# Mutations in a minibinder against the hydrogenase maturation factor HypA

Target, HypA from Phycisphaerae: MHELAIAQQLVELAGEHARRAGARRVTRLNCRIGALRRLESDLMSSAFEIARAGTACEEAELVVECVPIRARCPICAQVFAVADWNWRCPDCAVEGEPLPGGDELELISIDADNELTPGAAEHES

Starting minibinder: MVEYAFDLGDIIIYFLYDEDSGVIKAVRIGDRVFRAEELSEEELEEAERLFERLLRMPGVKFRIRIR

The predicted pose of the binder on its target:
């Protein structure tokens, strides 16, 4: 299942960066994923819950920015987002030419901390 | 190059860190940017100690920007 493979890859990348930093807990993964990957959001959420278990990401939130497929109209040259696999130019109704992009799988950033002892956080500034 | 952002509530401190060489290239505090080549050896050592302290400080939230 490619959602699980992608989730495992993201968790592995985030864990690598956390280990290098000495961080004990990842709280968020911020990712860009292209629409060409055809990820189903419910499957991705379930896959991430499986992949994060027993890792530094166990309590982490996955935040995904979906990057749209883009095309250029050969008639009017406008660039448009391909919605629902409809490649037709909104003004000219001709099939657009694909532009680069839409296959992104990028870990942009991670949020991290070291766990708090209950009570101690109230007294640190 | 990897950017670390430490959220201290009232202020965010950014460190630009070269993972390959293990050195800080810049520090940003508010609107002020301090590049490593502009710092004395003592100032750079203080920045490195602060960076390591913030990374290990319980309850301090930080972001590691990869891209």
């Amino acid at each position: 299942m490619h959602e699980l493979a992608i989730a495992q890859q993201l968790v592995e990348l985030a864990g690598e960066h956390a280990r290098r930093a000495g961080a004990r807990r990842v709280t968020r993964l911020n990712c860009r994923i292209g629409a060409l990957r055809r990820l189903e959001s419910d499957l991705m959420s379930s896959a991430f819950e499986i992949a994060r278990a027993g890792t530094a990401c166990e309590e982490a939130e996955l935040v995904v920015e979906c990057v749209p497929i883009r095309a250029r109209c050969p008639i009017c040259a406008q660039v448009f987002a391909v919605a629902d696999w409809n490649w037709r130019c909104p003004d000219c109704a001709v099939e657009g030419e694909p532009l680069p992009g839409g296959d992104e799988l990028e870990l942009i950033s991670i949020d991290a901390d070291n766990e708090l002892t209950p009570g101690a956080a109230e007294h640190e500034s | 190059m990897v950017e670390y952002a430490f959220d201290l509530g009232d202020i965010i401190i950014y460190f630009l860190y070269d993972e390959d060489s293990g050195v800080i290239k810049a520090v940003r505090i508010g609107d002020r940017v301090f590049r490593a080549e502009e710092l004395s050896e003592e100032e750079l050592e203080e920045a490195e100690r602060l960076f390591e302290r913030l990374l290990r400080m319980p309850g301090v939230k930080f972001r590691i920007r990869i891209r």

All structures and binding outcomes here come from computation, not measurement.

## M57A/V60L/K61S

Binder loop residues M57, V60 and K61 lie at the interface margin, only grazing the target's A112–N114 stretch. Per the model, M57A/V60L/K61S probably enhances recognition of the target, and it becomes the working design. The new contacts remain faint, with S61 also brushing target T27 and D111, while binder F62 stops packing on target D113. The contacts do not explain the gain.

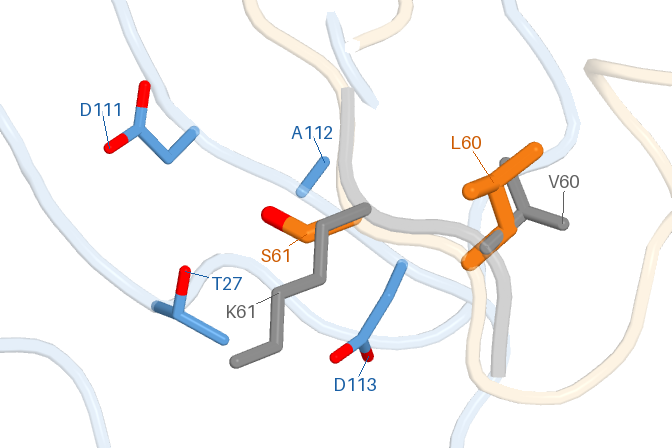
V60L and K61S beside target T27 and D111–D113, with old side chains gray, new ones orange and target residues blue. Dashes in these pictures mark polar contacts in a single prediction; the discussion ignores those that don't recur across predictions.

## L55I/S61M/R65V

Helical binder residue L55 makes a backbone hydrogen bond to target N114. S61 grazes target T27 and D111–D113, and strand residue R65 grazes I108 and S109. In summary, this step is a predicted setback and is discarded. I55 keeps the bond and adds packing on target A21, while M61 and V65 remain peripheral, so the contacts offer no clear cause.

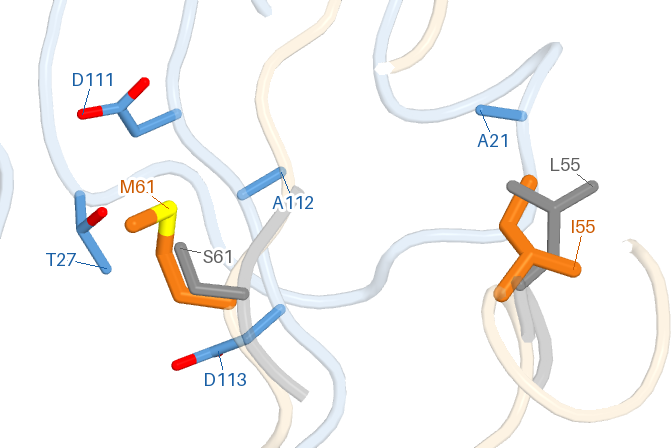
S61M and L55I with target A21, T27 and D111–D113.

## E19N/R56M/R63Q

Binder E19 forms a salt bridge with target R20, and R56 skims N114. Strand residue R63 packs on target S109 and pairs with D111, though near the like-charged R28. The variant is expected to bind worse and is not kept. Q63 hydrogen-bonds to target S109 and D111, while N19 and M56 make only marginal contact. Neutral amides may not compensate for two lost salt bridges.

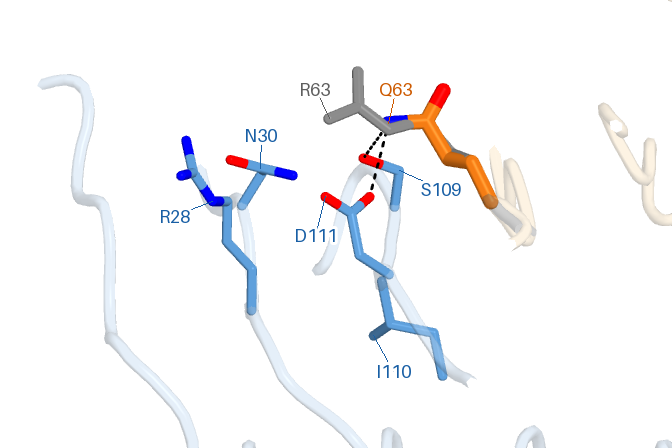
R63Q with target R28, N30 and S109–D111.

## L60V/I64F

Binder L60 lightly touches target A112–N114, while strand residue I64 packs on I110 and pairs with its backbone. The L60V/I64F change severely hurts predicted binding. No reliable complex emerges. Valine already occupied position 60 in the starting binder, so suspicion falls on F64, whose ring may be too bulky beside target I110.

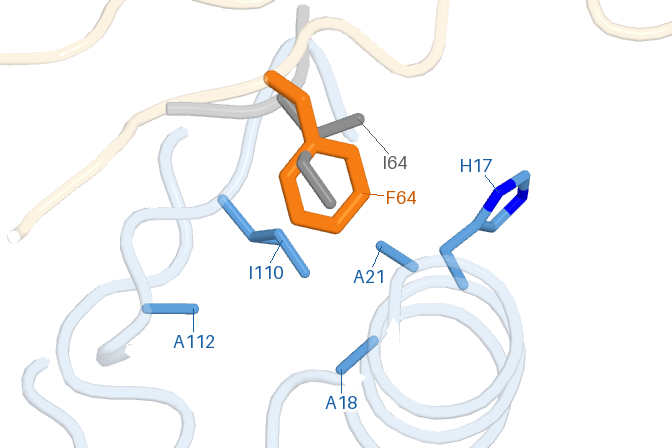
I64F with target H17, A18, A21, I110 and A112.

## L55Y/R67Y

Binder L55 makes its backbone bond to target N114, and terminal R67 packs on E106 and I108, sharing a backbone hydrogen bond with the latter. All told, the L55Y/R67Y variant is predicted to bind far more weakly. The model cannot place it with confidence. Either tyrosine might be hard to accommodate, but their effects cannot be separated.

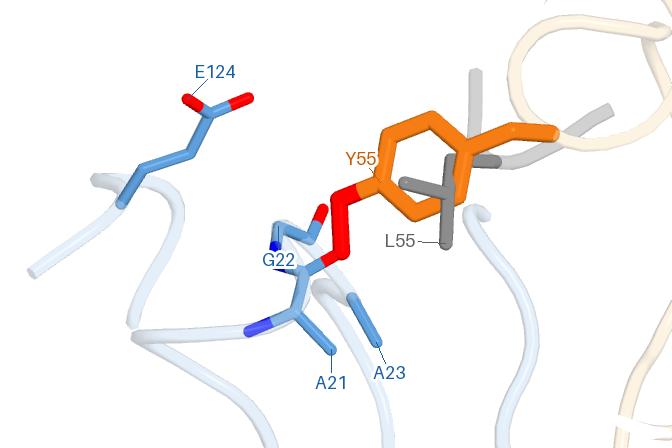
L55Y with target A21, G22, A23 and E124.

## Y4Q/E19D/F62L

Binder Y4 packs on target A21, and E19 pairs with R20. Strand residue F62 rests on target A23 and A112 and bonds to the A112 backbone. Per the model, these mutations probably impair recognition severely. The binding position becomes uncertain. Two aromatic rings are removed from a patch of target alanines, whose small side chains may need a large partner to cover them.

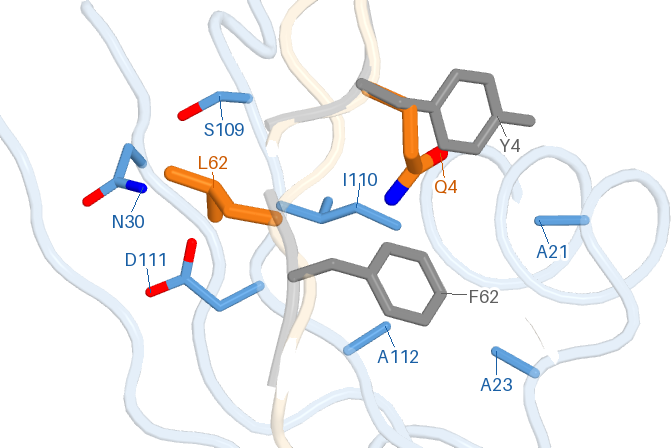
F62L and Y4Q laid onto the earlier design's pose, with target A21, A23, N30 and S109–A112.

## P58S/S61N/F62V

Binder loop residue P58 packs on target L116, S61 skims T27 and D111–D113, and F62 covers A23 and A112. The computed result is a large setback. V62 keeps the backbone bond and packing at target A112 but loses A23. S58 gives up target L116 and only grazes N114, and N61 stays peripheral. Reduced nonpolar contact is a plausible cause.

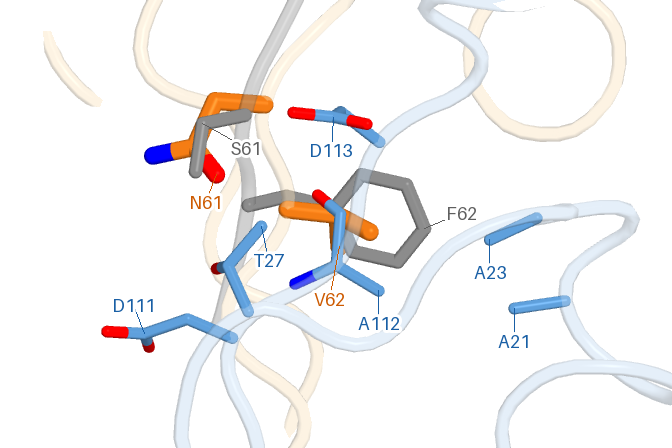
F62V and S61N with target A21, A23, T27 and D111–D113.

## P58N/R63K/R67Y

Binder P58 rests on target L116, R63 contacts S109 and D111, and R67 lies against E106 and I108. This variant is expected to bind much worse. It has no dependable modelled position. Lysine preserves the charge at 63, so either charge alone is insufficient or the other mutations are responsible. R67Y has now appeared in two poor variants, neither isolating it.

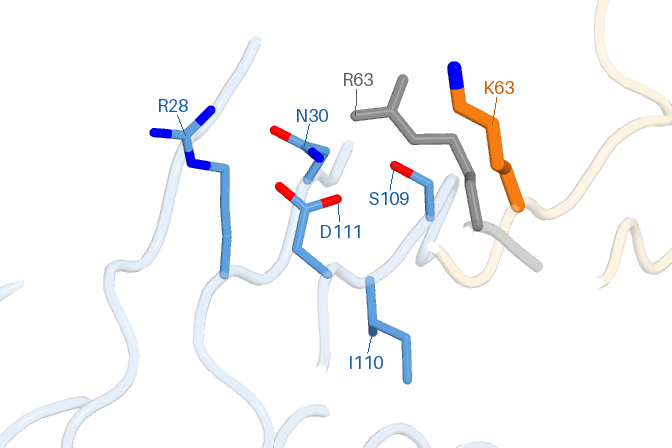
R63K with target R28, N30 and S109–D111.

## G59Y/F62I

Binder loop residue G59 shares a backbone hydrogen bond with target N114, and F62 packs on A23 and A112. The G59Y/F62I change greatly hurts modelled binding. Y59 makes no lasting target contact, and I62 retains the backbone bond to target A112 without the packing. Glycine may permit a loop shape that tyrosine disfavors, while isoleucine probably lacks the ring's reach.

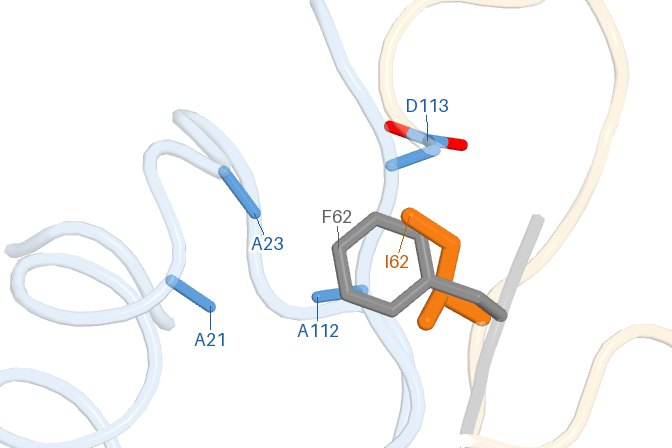
F62I with target A21, A23, A112 and D113.

## F62P/R63L/I64G

Binder F62, R63 and I64 run alongside the target's strand, pairing with the backbone at A112 and I110 and forming a salt bridge with D111. Overall, the variant is predicted to bind far more weakly. No credible complex is obtained. Proline lacks a backbone NH, glycine offers no side chain and leucine has no charge, so both strand pairing and side-chain contacts probably suffer.

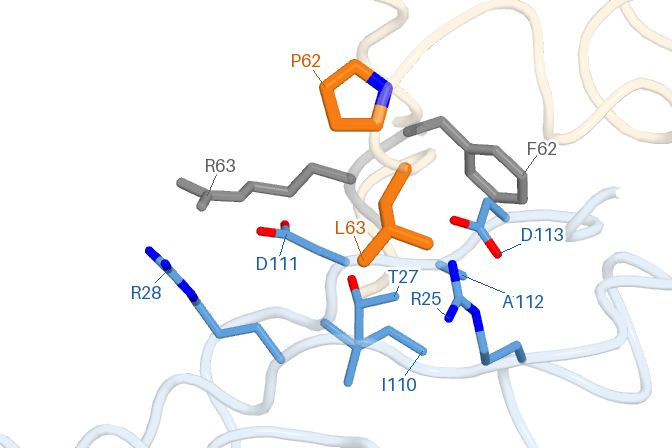
F62P and R63L laid onto the earlier design's pose, with target R25, T27, R28 and I110–D113.

## E19I/S61P/R67Q

Binder E19 pairs with target R20, S61 grazes T27 and D111–D113, and R67 contacts E106 and I108. Per the model, E19I/S61P/R67Q probably leaves recognition intact, and the working design is unchanged. I19 packs on target R20, P61 stays marginal, and Q67 preserves the arginine's contacts. Binder Y4 gains a hydrogen bond to the target A21 backbone, I64 gains packing on A21, and F62 on D113. The charges at 19 and 67 appear dispensable, although these gains could mask a cost.

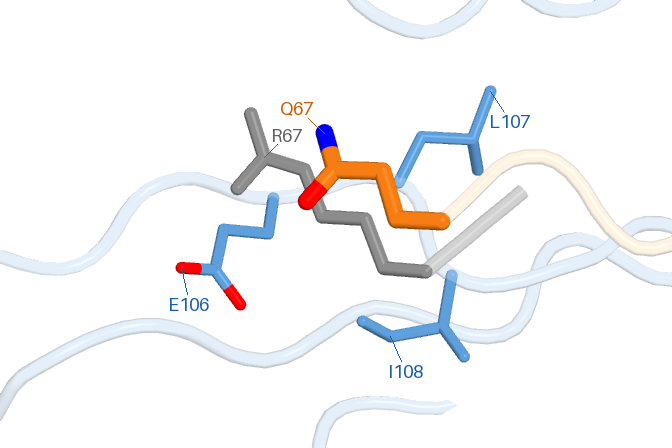
R67Q with target E106, L107 and I108.

## F51L/R65L

Helical binder residue F51 has no persistent target contact, and R65 only skims target I108 and S109. In summary, F51L/R65L is a predicted improvement and is carried into the working design. L51 remains off the interface and L65 remains peripheral. Binder I64 gains packing on target H17, while R67 loses its packing and backbone bond with I108. The benefit may be indirect, through a small shift in how the binder's strand sits, and neither mutation can be credited alone.

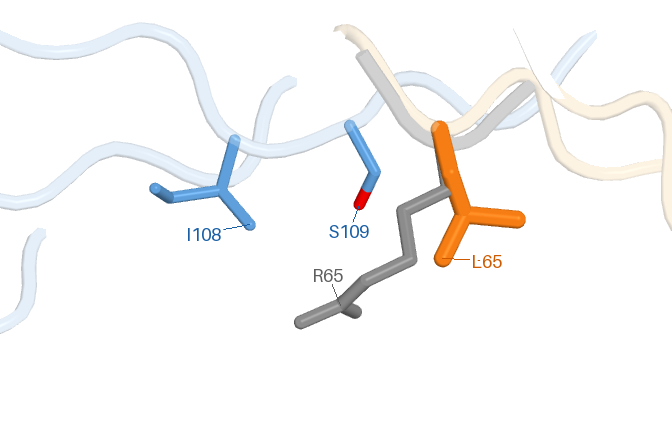
R65L with target I108 and S109.

## V2M/G59S/L65A

Binder V2 brushes target H17, G59 bonds to the N114 backbone, and L65 grazes I108 and S109. The variant is expected to bind far worse. It docks differently, with M2 and S59 out of steady contact and A65 packing on target D111 and bonding to the backbone of I110 and A112. The strand pairing seems to have slipped, perhaps because the anchor at 59 is gone.

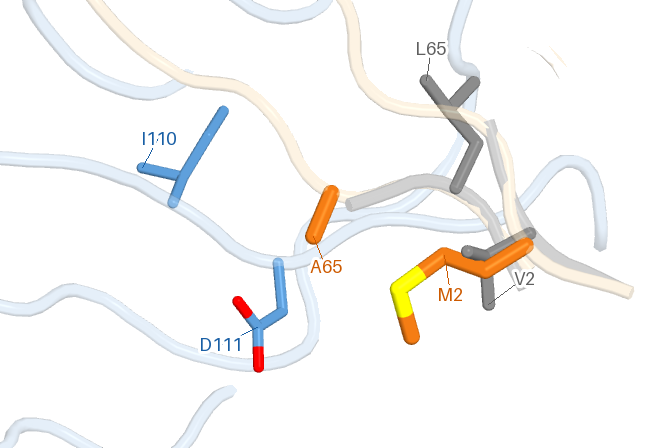
L65A and V2M with target I110 and D111, the old binder laid onto the new pose.

## P58L/F62I

In the working design, binder P58 only skims target N114–L116, while F62 packs on A21, A23 and A112. The P58L/F62I change sharply hurts predicted binding. The model finds no convincing placement. Loss of the ring again seems a likely contributor, though replacing proline may also loosen the preceding loop.

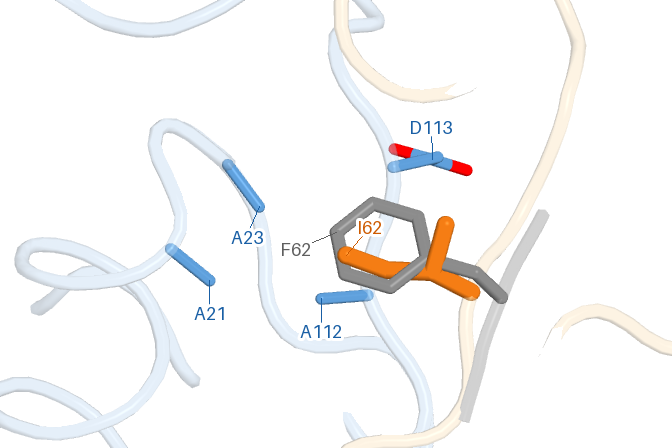
F62I with target A21, A23, A112 and D113.

## E19S/G59K/L60H

Binder E19 now hydrogen-bonds to target H17 and packs on R20. G59 bonds to target N114, and L60 grazes A112 and D113. Taken together, these mutations give much weaker computed binding. S19 and H60 make only faint contact, and K59 makes none that persists. Binder D20 also loses its salt bridge with target R20, and I64 its packing on H17. Weakened contact with both the target's helix and its N114 loop probably accounts for the decline.

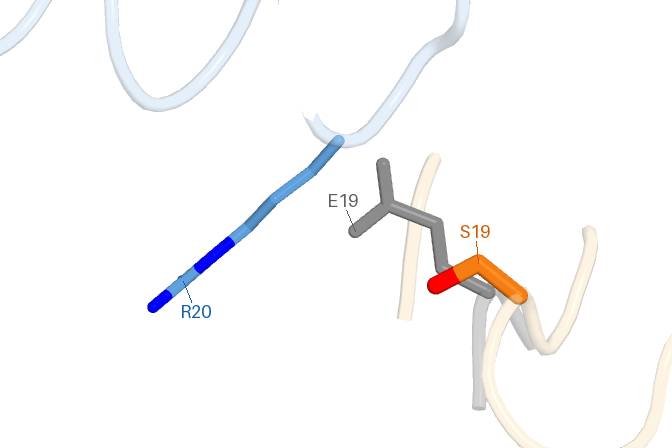
E19S with target R20, the old binder laid onto the new pose.

## Y4H/G59A/I66V

Binder Y4 packs on target A21, and G59 bonds to N114. Strand residue I66 packs on target H17 and L107 and pairs with the I108 backbone. Per the model, Y4H/G59A/I66V probably impairs recognition greatly. No trustworthy complex results. Even alanine may be too much at 59, although the smaller side chains at 4 and 66 could also weaken packing.

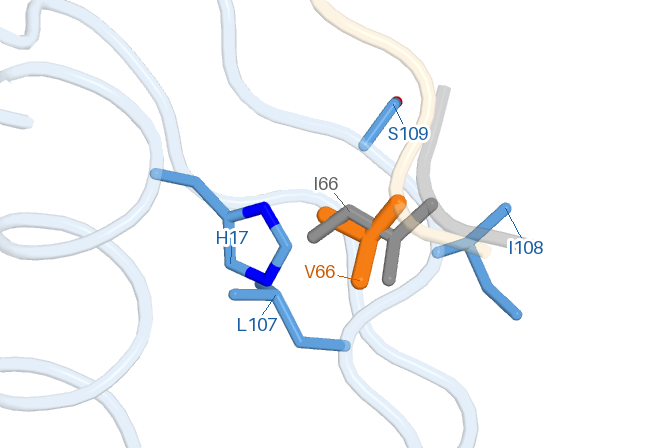
I66V with target H17 and L107–S109.

## D20T/A57N/R63L

Binder D20 forms a salt bridge with target R20, A57 skims N114, and R63 packs on S109 and pairs with D111. The step amounts to a predicted setback and is not retained. The binder docks differently: T20 and N57 lack steady contacts, and L63 packs on target S109 and bonds to the I110 backbone. The two lost salt bridges may have helped hold the earlier alignment.

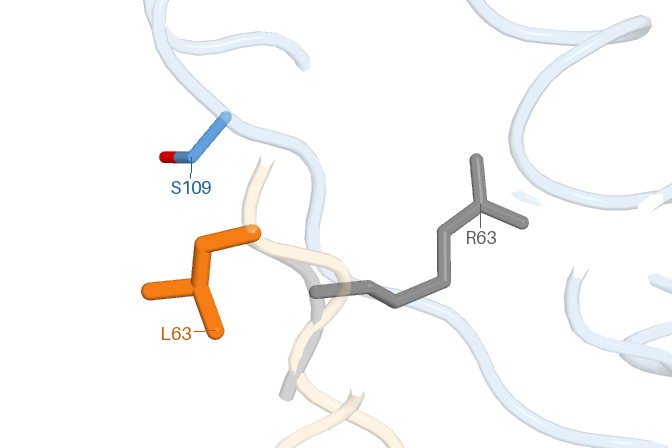
R63L with target S109, the old binder laid onto the new pose.

## The resulting design and what HypA favors

The best design combines M57A/V60L/K61S with F51L/R65L. It is predicted to bind far better than the starting binder, with a confidently modelled interface.

Final minibinder: MVEYAFDLGDIIIYFLYDEDSGVIKAVRIGDRVFRAEELSEEELEEAERLLERLLRAPGLSFRILIR

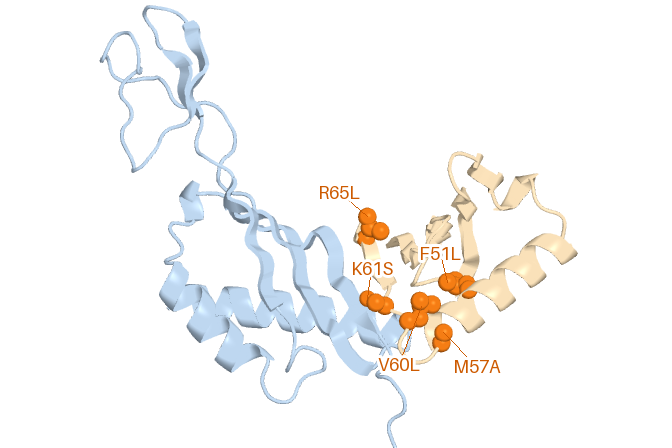
The whole final complex, with the target pale blue, the binder pale orange and side chains that differ from the start as orange spheres.

The predictions favor a binder strand that pairs with the target backbone at I108, I110 and A112. Its side chains alternate: aromatic F62 covers target A21, A23 and A112, R63 pairs with D111, and the aliphatic I64 and I66 pack on H17 and, respectively, I110 and L107. Binder G59 and L55 make backbone bonds to target N114. On the target's helix, binder Y4 covers A21, acidic D20 pairs with R20, and E19 contacts H17 and R20.

Every variant replacing F62 or G59 fares far worse in the model, as does every variant replacing P58, Y4, I64 or I66, and all replacements of R63 accompany a decline. These mutations always come with others, so the individual requirements are inferred. The predictions argue against shrinking the aromatic rings, adding a side chain at 59, disrupting the strand or removing the salt bridges at 20 and 63. Binder positions 19, 61 and 67 tolerate some substitutions, and both predicted gains come from residues at or beyond the interface margin, with the central side chains left in place.